# A nanobody against a bacterial ester cyclase

The nanobody covers a patch of a bacterial ester cyclase built around one helix, largely charged at one end and more hydrophobic at the other. An acidic, proline-rich loop and nonpolar side chains from the strands lie nearby. Every statement about binding here rests on computed structures and interface scores, not on experiments.

Target sequence: MSLDENREVVRLYSDELWGAGRIELIEQLFAPDFVDRHPDAIPDRPPGRKGIKHDVERVRGMFPDFAMKTEEIICEDDRAGLFWSATASQAATGKQITMSGMQIFRLRDGQIVERWSVFDRAGVMRQLGAG

Starting nanobody: QVQLVESGGGLVQPGGSLRLSCAASGFTFRNAHMTWVRQAPGKGPEWIATIFANGKINYDDSTKGRFTISRDNAKNTLYLQMTSLKPEDTALYYCAKEPPFFGVDSEEGMYYRGPGTQVTVSS

A model of the two together, with the target as the first chain:
Amino acid sequence: MSLDENREVVRLYSDELWGAGRIELIEQLFAPDFVDRHPDAIPDRPPGRKGIKHDVERVRGMFPDFAMKTEEIICEDDRAGLFWSATASQAATGKQITMSGMQIFRLRDGQIVERWSVFDRAGVMRQLGAG
Amino acid sequence: QVQLVESGGGLVQPGGSLRLSCAASGFTFRNAHMTWVRQAPGKGPEWIATIFANGKINYDDSTKGRFTISRDNAKNTLYLQMTSLKPEDTALYYCAKEPPFFGVDSEEGMYYRGPGTQVTVSS
Repeated sequence: MSLDENREVVRLYSDELWGAGRIELIEQLFAPDFVDRHPDAIPDRPPGRKGIKHDVERVRGMFPDFAMKTEEIICEDDRAGLFWSATASQAATGKQITMSGMQIFRLRDGQIVERWSVFDRAGVMRQLGAG
Repeated sequence: QVQLVESGGGLVQPGGSLRLSCAASGFTFRNAHMTWVRQAPGKGPEWIATIFANGKINYDDSTKGRFTISRDNAKNTLYLQMTSLKPEDTALYYCAKEPPFFGVDSEEGMYYRGPGTQVTVSS
């Protein structure tokens, strides 16, 4: 069923790609024509599926103990929503930081074709700056 | 204020080698995540590699095995060793200071990039 398939795609995105660093899943989970609607503002971030690889590797490189939890997944038609939380340790101090965020996905044929993202960057920056 | 100044570019024959340097000042270099990016005429920026403050390194697949990023925290200097250079490596090469997390959202987390050093690979 396409709703069950879409839910599983989002679960793999959250639990396996981000949560376990399984970069090999990107070509399975993302369409070749994937467009990231709210990418990070870094001007040199690669577009498309390469940007996803770049993001996952960057976060897990900065925070080797990065741990992500799927809080909620909702699906309707060709759309899905993800609410997640995560923890990581600041390398310089050992202090744990916490974060949360949401994505909306558009899917086609069991693959992500668009992603909208928000997360509390200011909260993370304050935790790192306070550090 | 943050300053990044690249050097070491030039004209080189295919198959050759170059070592780029980036002198950094105005921030605590050892705590920063540092990146090399290149841009060829008429193309968008292309990420090459990042070396994190903790010493971990990520490479883009296109130059992996030919390019090596490194840093010297005592000299506040970032390096890119390039080997087996090809005409498609012709570009302006930039050193960049990465924001601390998921892009730029505040002045403290600003992305900074130097003016670049030109690498031209031609016979």

Residues are numbered sequentially along each chain, not by an antibody scheme. Each step mutates the template, the best design so far, and is compared with it.

## CDR2 and CDR3 along the helix

Step 1, Phe52Gln, scores far below the template. In CDR2, Phe52 lies against target Arg58, Gly61 and Met62. With glutamine the nanobody cannot be placed reliably, which suggests that a polar amide is a poor substitute for a broad ring here.

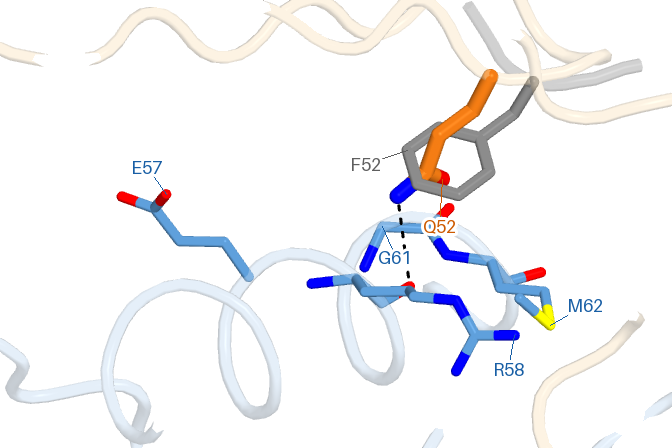
Phe52Gln, with the old side chain in gray, the new one in orange, and target Glu57, Arg58, Gly61 and Met62 in blue. Throughout, dashed lines are the polar contacts of just the one model drawn; some don't hold up in repeat predictions, and the text doesn't count them.

In step 2, Asn58Gln + Phe102Lys gives a large predicted loss. Binder Asn58 in CDR2 hydrogen-bonds to the backbone of target Glu57, and Phe102 in CDR3 rests against target Phe119. The mutant has no dependable binding mode. Putting a charge at an aromatic contact is a plausible cause, but the two mutations are not separated.

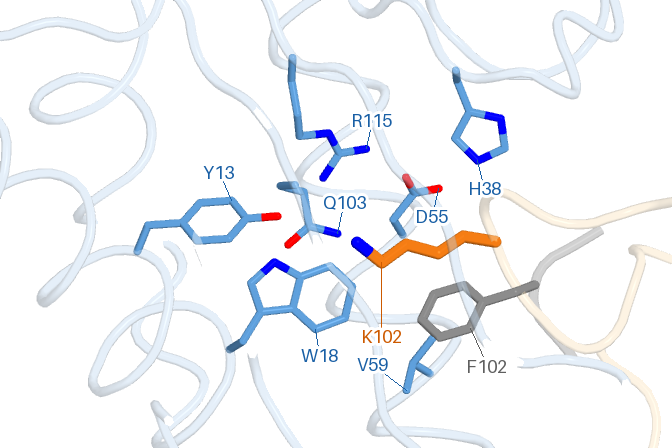
Phe102Lys, with target residues including Tyr13, Trp18, His38, Asp55 and Val59.

Step 3, Pro99Gln + Asp105Ser, is predicted to be strongly deleterious. Binder Pro99 touches target Ile42 and hydrogen-bonds through its backbone to target Arg58, while Asp105, also in CDR3, has no lasting contact. The mutant's placement is uncertain. Proline may hold the loop in a shape that presents this backbone bond.

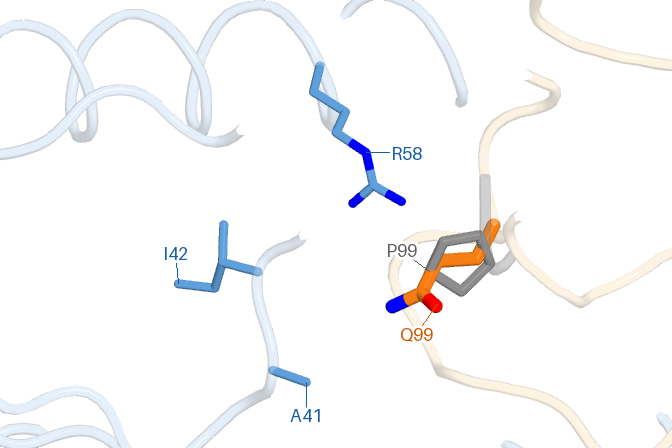
Pro99Gln beside target Ala41, Ile42 and Arg58.

Phe102Lys + Ser106Ile, step 4, scores far below the template. CDR3 gives up the ring that meets target Phe119, whereas Ser106 has no regular partner to lose, and no convincing complex forms. Lysine is the mutation shared with step 2, which points to it without isolating it.

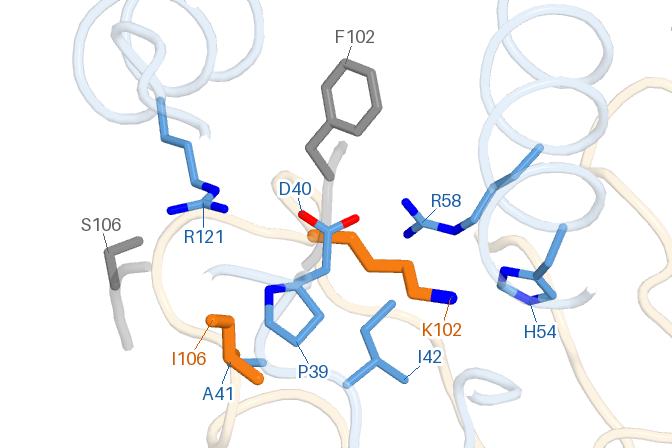
Phe102Lys + Ser106Ile laid onto the template's pose, with target residues including Asp40, Ile42, His54, Arg58 and Arg121.

Step 5, Lys56Trp + Asn58Glu, brings a large predicted loss. In the template's CDR2, Lys56 lies along target Gly61 and Pro64, and Asn58 bonds to the backbone of target Glu57. The new contacts cannot be read with confidence. The indole may be too bulky, or the glutamate may bring its charge too near target Glu57.

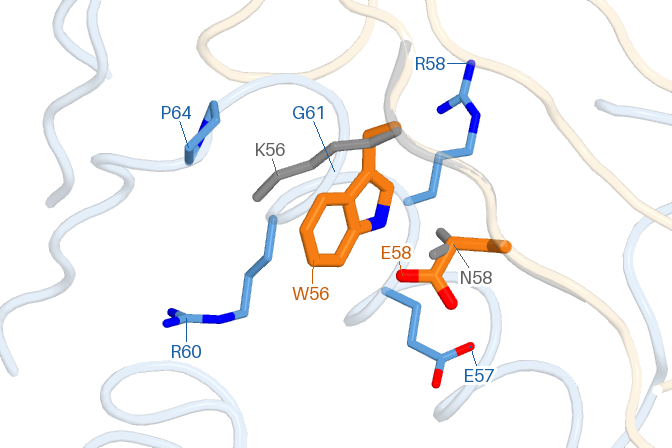
Lys56Trp + Asn58Glu laid onto the template's pose, near target Glu57, Arg58, Arg60, Gly61 and Pro64.

Step 6, Tyr59Met + Ser106Glu, is predicted to be neutral. Either side chain at CDR2 position 59 only grazes target Lys53, and binder position 106 stays free of the target. Elsewhere, binder Phe101 trades target Val59 for Ile97. These peripheral sites seem tolerant, but neither mutation is kept.

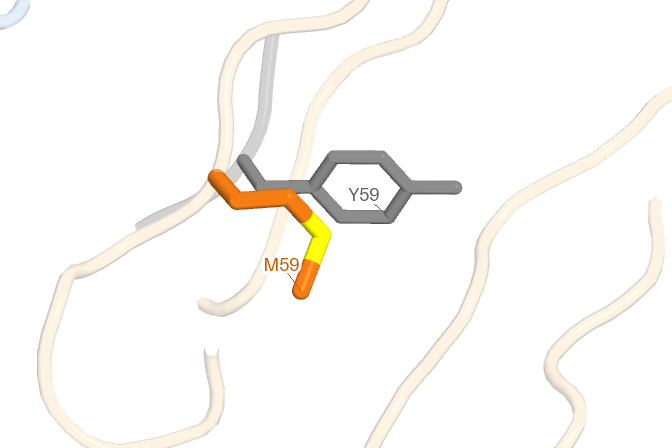
Tyr59Met, with no target residue close enough to draw.

## CDR3 between the helix and the acidic loop

In step 7, Glu98Phe scores far below the template. Binder Glu98 forms a salt bridge with target Arg58, and the mutant finds no well-defined position on the target. A phenyl ring cannot supply the counter-charge, which probably explains the result.

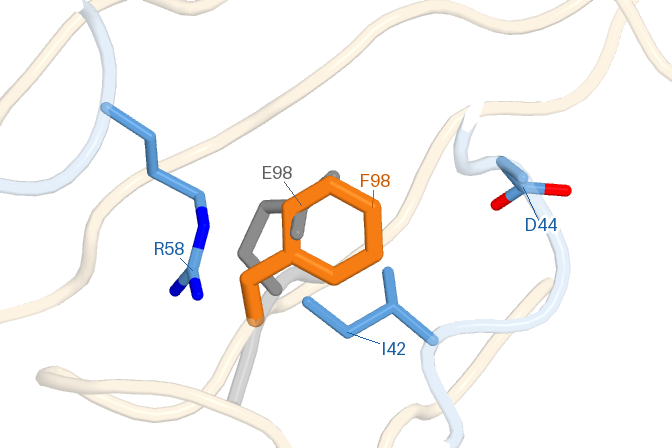
Glu98Phe near target Ile42, Asp44 and Arg58.

A large predicted loss follows Tyr111Asn in step 8. Binder Tyr111 lies against target Pro43 and Asp44 and hydrogen-bonds to the aspartate. With asparagine the complex is poorly determined. This side chain can donate a hydrogen bond, but it is probably too short to cover the loop.

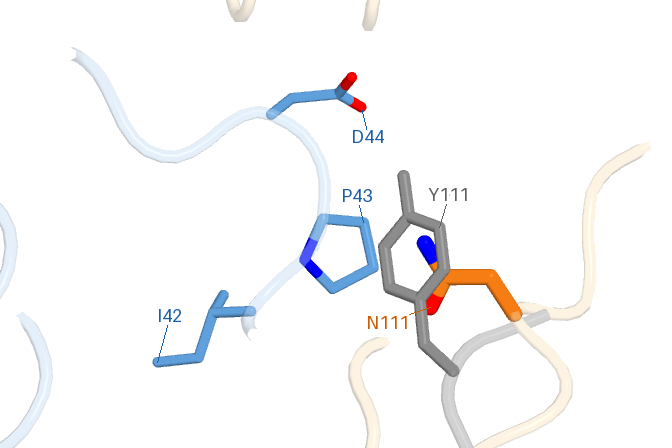
Tyr111Asn beside target Ile42, Pro43 and Asp44.

Step 9, Phe102Arg + Asp105Leu, is predicted to be strongly deleterious. Of the two original residues, only Phe102 has a steady partner, target Phe119, and the mutant yields no trustworthy pose. Arginine thus fares like lysine, consistent with a need for a nonpolar side chain, though again a second mutation is present.

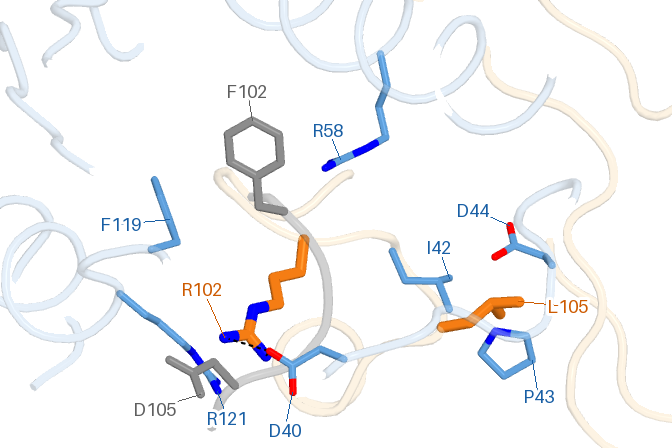
Phe102Arg + Asp105Leu, with target residues including Asp40, Ile42, Arg58, Phe119 and Arg121.

Tyr111His, step 10, scores below the template. Histidine keeps the hydrogen bond to target Asp44 but loses tyrosine's close fit against target Pro43 and Asp44, and binder Phe101 slips off target Val59. The loss is milder than with asparagine, suggesting that both the bond and the larger ring contribute.

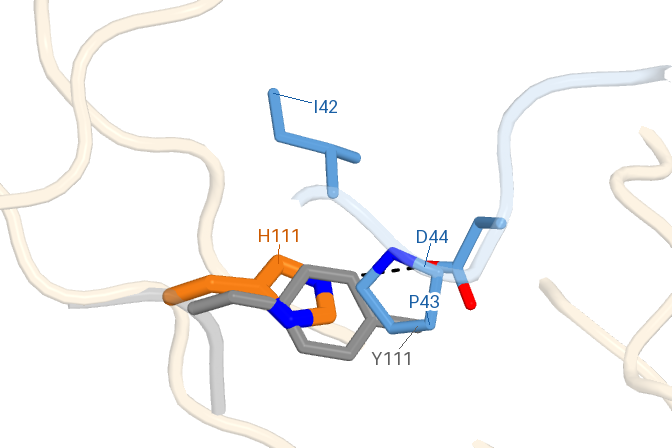
Tyr111His beside target Ile42, Pro43 and Asp44.

Step 11, Pro99Tyr + Gly103Met, gives a large predicted loss. It replaces the proline that meets target Ile42 and Arg58, along with a glycine that has no stable contact, and the resulting pose is unreliable. Both original residues have unusual backbone preferences, so either mutation could distort CDR3.

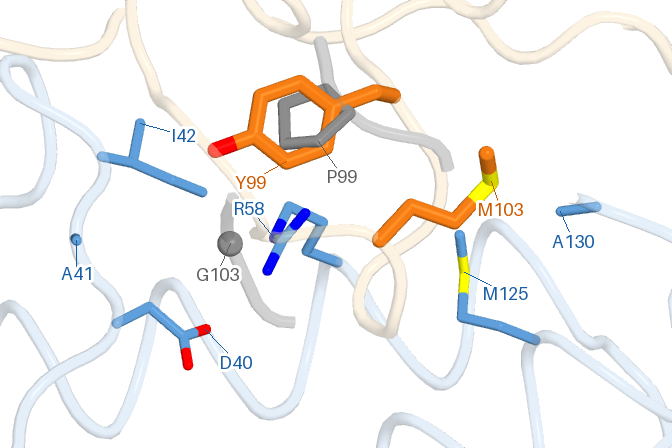
Pro99Tyr + Gly103Met, with target residues including Ile42, Arg58, Met125 and Ala130.

In step 12, Glu98Arg is predicted to be strongly deleterious. The binder's salt-bridge partner for target Arg58 becomes a like charge, and no credible complex emerges. Taken with Glu98Phe, this argues for an acid at this position. The template is still the starting design.

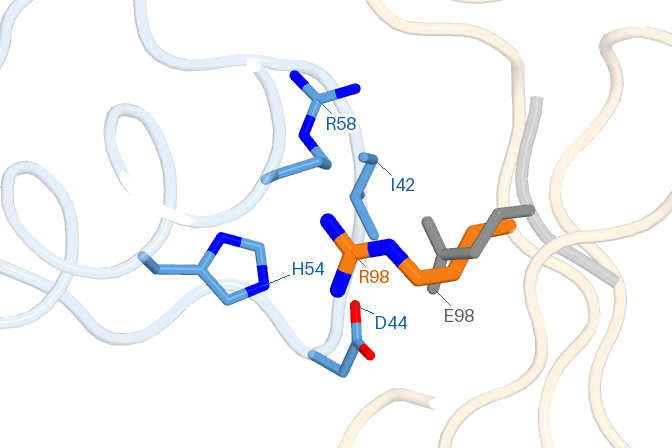
Glu98Arg near target Ile42, Asp44, His54 and Arg58.

## The two ends of the helix

Step 13, Asn58Asp + Phe101Pro, scores far above the template and replaces it. Binder Asp58 gives up the backbone bond to target Glu57 and forms salt bridges with target Lys50 and Lys53, although the like charge of Glu57 stays close. In CDR3, Pro101 keeps phenylalanine's contacts with target Val59, Met62 and Phe63 and adds target Arg58.

The pose also shifts. Binder His33 now meets target Arg58 and hydrogen-bonds to its backbone, and binder Thr50 takes over from Trp47 against target His54. Binder Pro45 leaves target Asp44, and binder Phe52 leaves target Gly61. The new charge pairing and a stiffer CDR3 may both help, but neither mutation can be credited alone.

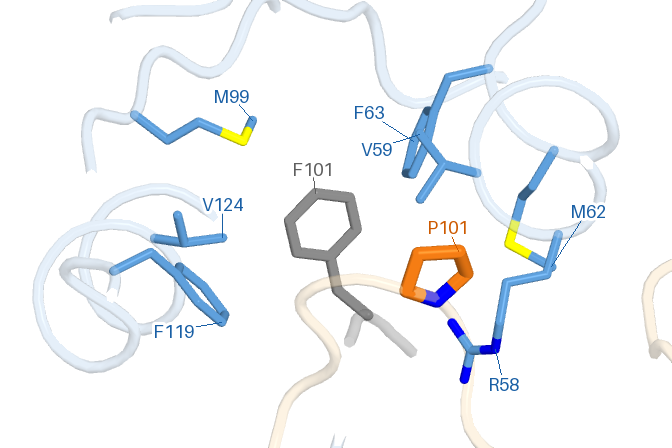
Phe101Pro, with target residues including Arg58, Val59, Met62 and Phe63.

Pro100Ala, step 14, is a predicted loss against the new template and is dropped. Both side chains at this CDR3 position touch target Met62, so the contacts do not explain the difference. Alanine may leave the loop more flexible.

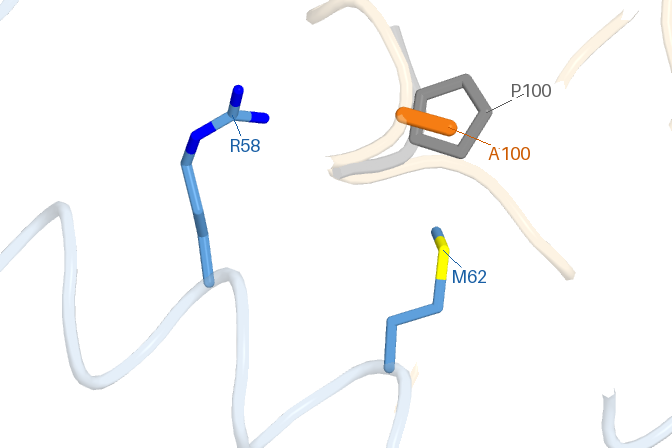
Pro100Ala beside target Arg58 and Met62.

## CDR1 and the CDR3 tip

Step 15, Arg30Ser + Met110Lys, is predicted to be beneficial, and both mutations join the template. Neither position 30 in CDR1 nor position 110 in CDR3 holds a contact with the target before or after. Binder His33 gains a contact with target Gly61, so the effect may be indirect, and its source is unresolved.

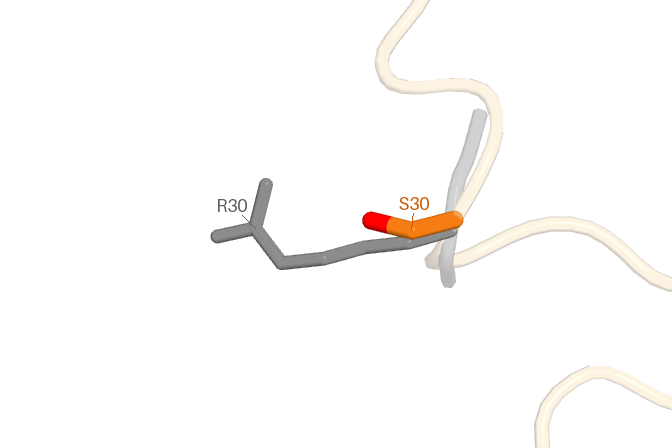
Arg30Ser, with no target residue near enough to show.

In step 16, Pro101Leu scores far below the template. Proline fits against target Arg58, Val59, Met62 and Phe63, whereas leucine retains that fit only with Phe63 and makes a backbone hydrogen bond to target Arg58. The salt bridge from binder Glu98 to that arginine breaks, binder His33 loses target Met62, and binder Phe102 loses target Phe63. Hydrophobicity alone seems insufficient, and proline's compact ring may organize its neighbors.

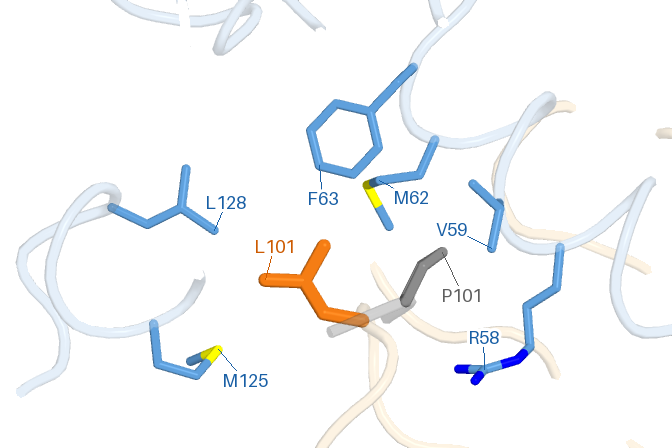
Pro101Leu near target Arg58, Val59, Met62, Phe63, Met125 and Leu128.

Step 17, Phe29Ile, gives a predicted gain and is kept. Neither side chain at this CDR1 position engages the target consistently. Target Met62 gains binder Ala53 as a neighbor and loses binder Pro100. A smaller side chain may let the loops settle differently, but no direct contact accounts for the gain.

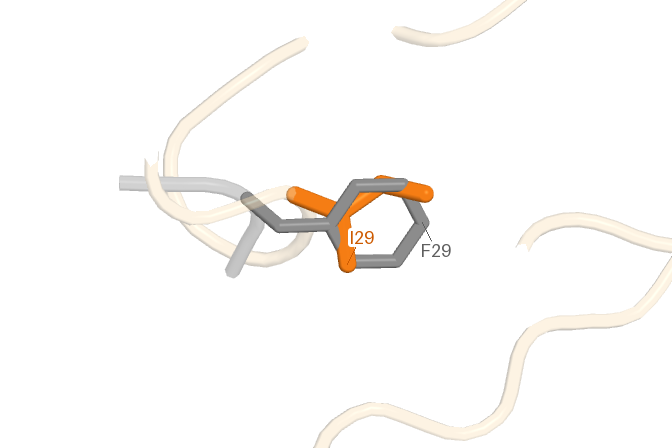
Phe29Ile, with no target residue within drawing range.

## The whole interface

The best design carries Phe29Ile + Arg30Ser + Asn58Asp + Phe101Pro + Met110Lys. It scores far above the starting nanobody, and its interface is predicted with confidence.

Final nanobody: QVQLVESGGGLVQPGGSLRLSCAASGFTISNAHMTWVRQAPGKGPEWIATIFANGKIDYDDSTKGRFTISRDNAKNTLYLQMTSLKPEDTALYYCAKEPPPFGVDSEEGKYYRGPGTQVTVSS

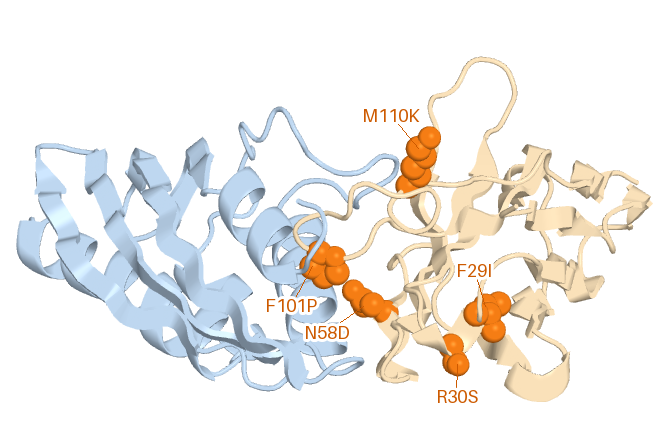
The final complex, with the target in pale blue, the binder in pale orange and the side chains that differ from the start as orange spheres.

The predictions favor a binder that surrounds target Arg58, with an acid at binder position 98, an aromatic ring at 52, and hydrogen bonds from His33 and the Pro99 backbone. They favor prolines at binder positions 99 to 101, followed by a hydrophobic ring: Phe102 ends up among target Val59, Phe63, Phe66, Ile97, Met99, Phe119 and Val124.

At the edges, tyrosine is preferred at binder position 111, where it both covers and hydrogen-bonds to the acidic loop. Short acids suit the helix lysines, with binder Asp58 pairing with target Lys50 and Lys53 and binder Asp61 with Lys50, although Asp58 is only tested alongside Pro101. Positions without direct contacts, such as 29 in CDR1, can also improve predicted binding.

The predictions disfavor removing or reversing the charge at binder position 98, replacing the rings at 52 or 111 with smaller polar groups, and placing alanine at 100 or leucine at 101. On the evidence of paired mutations only, they also disfavor replacing Pro99 or putting a positive charge at 102.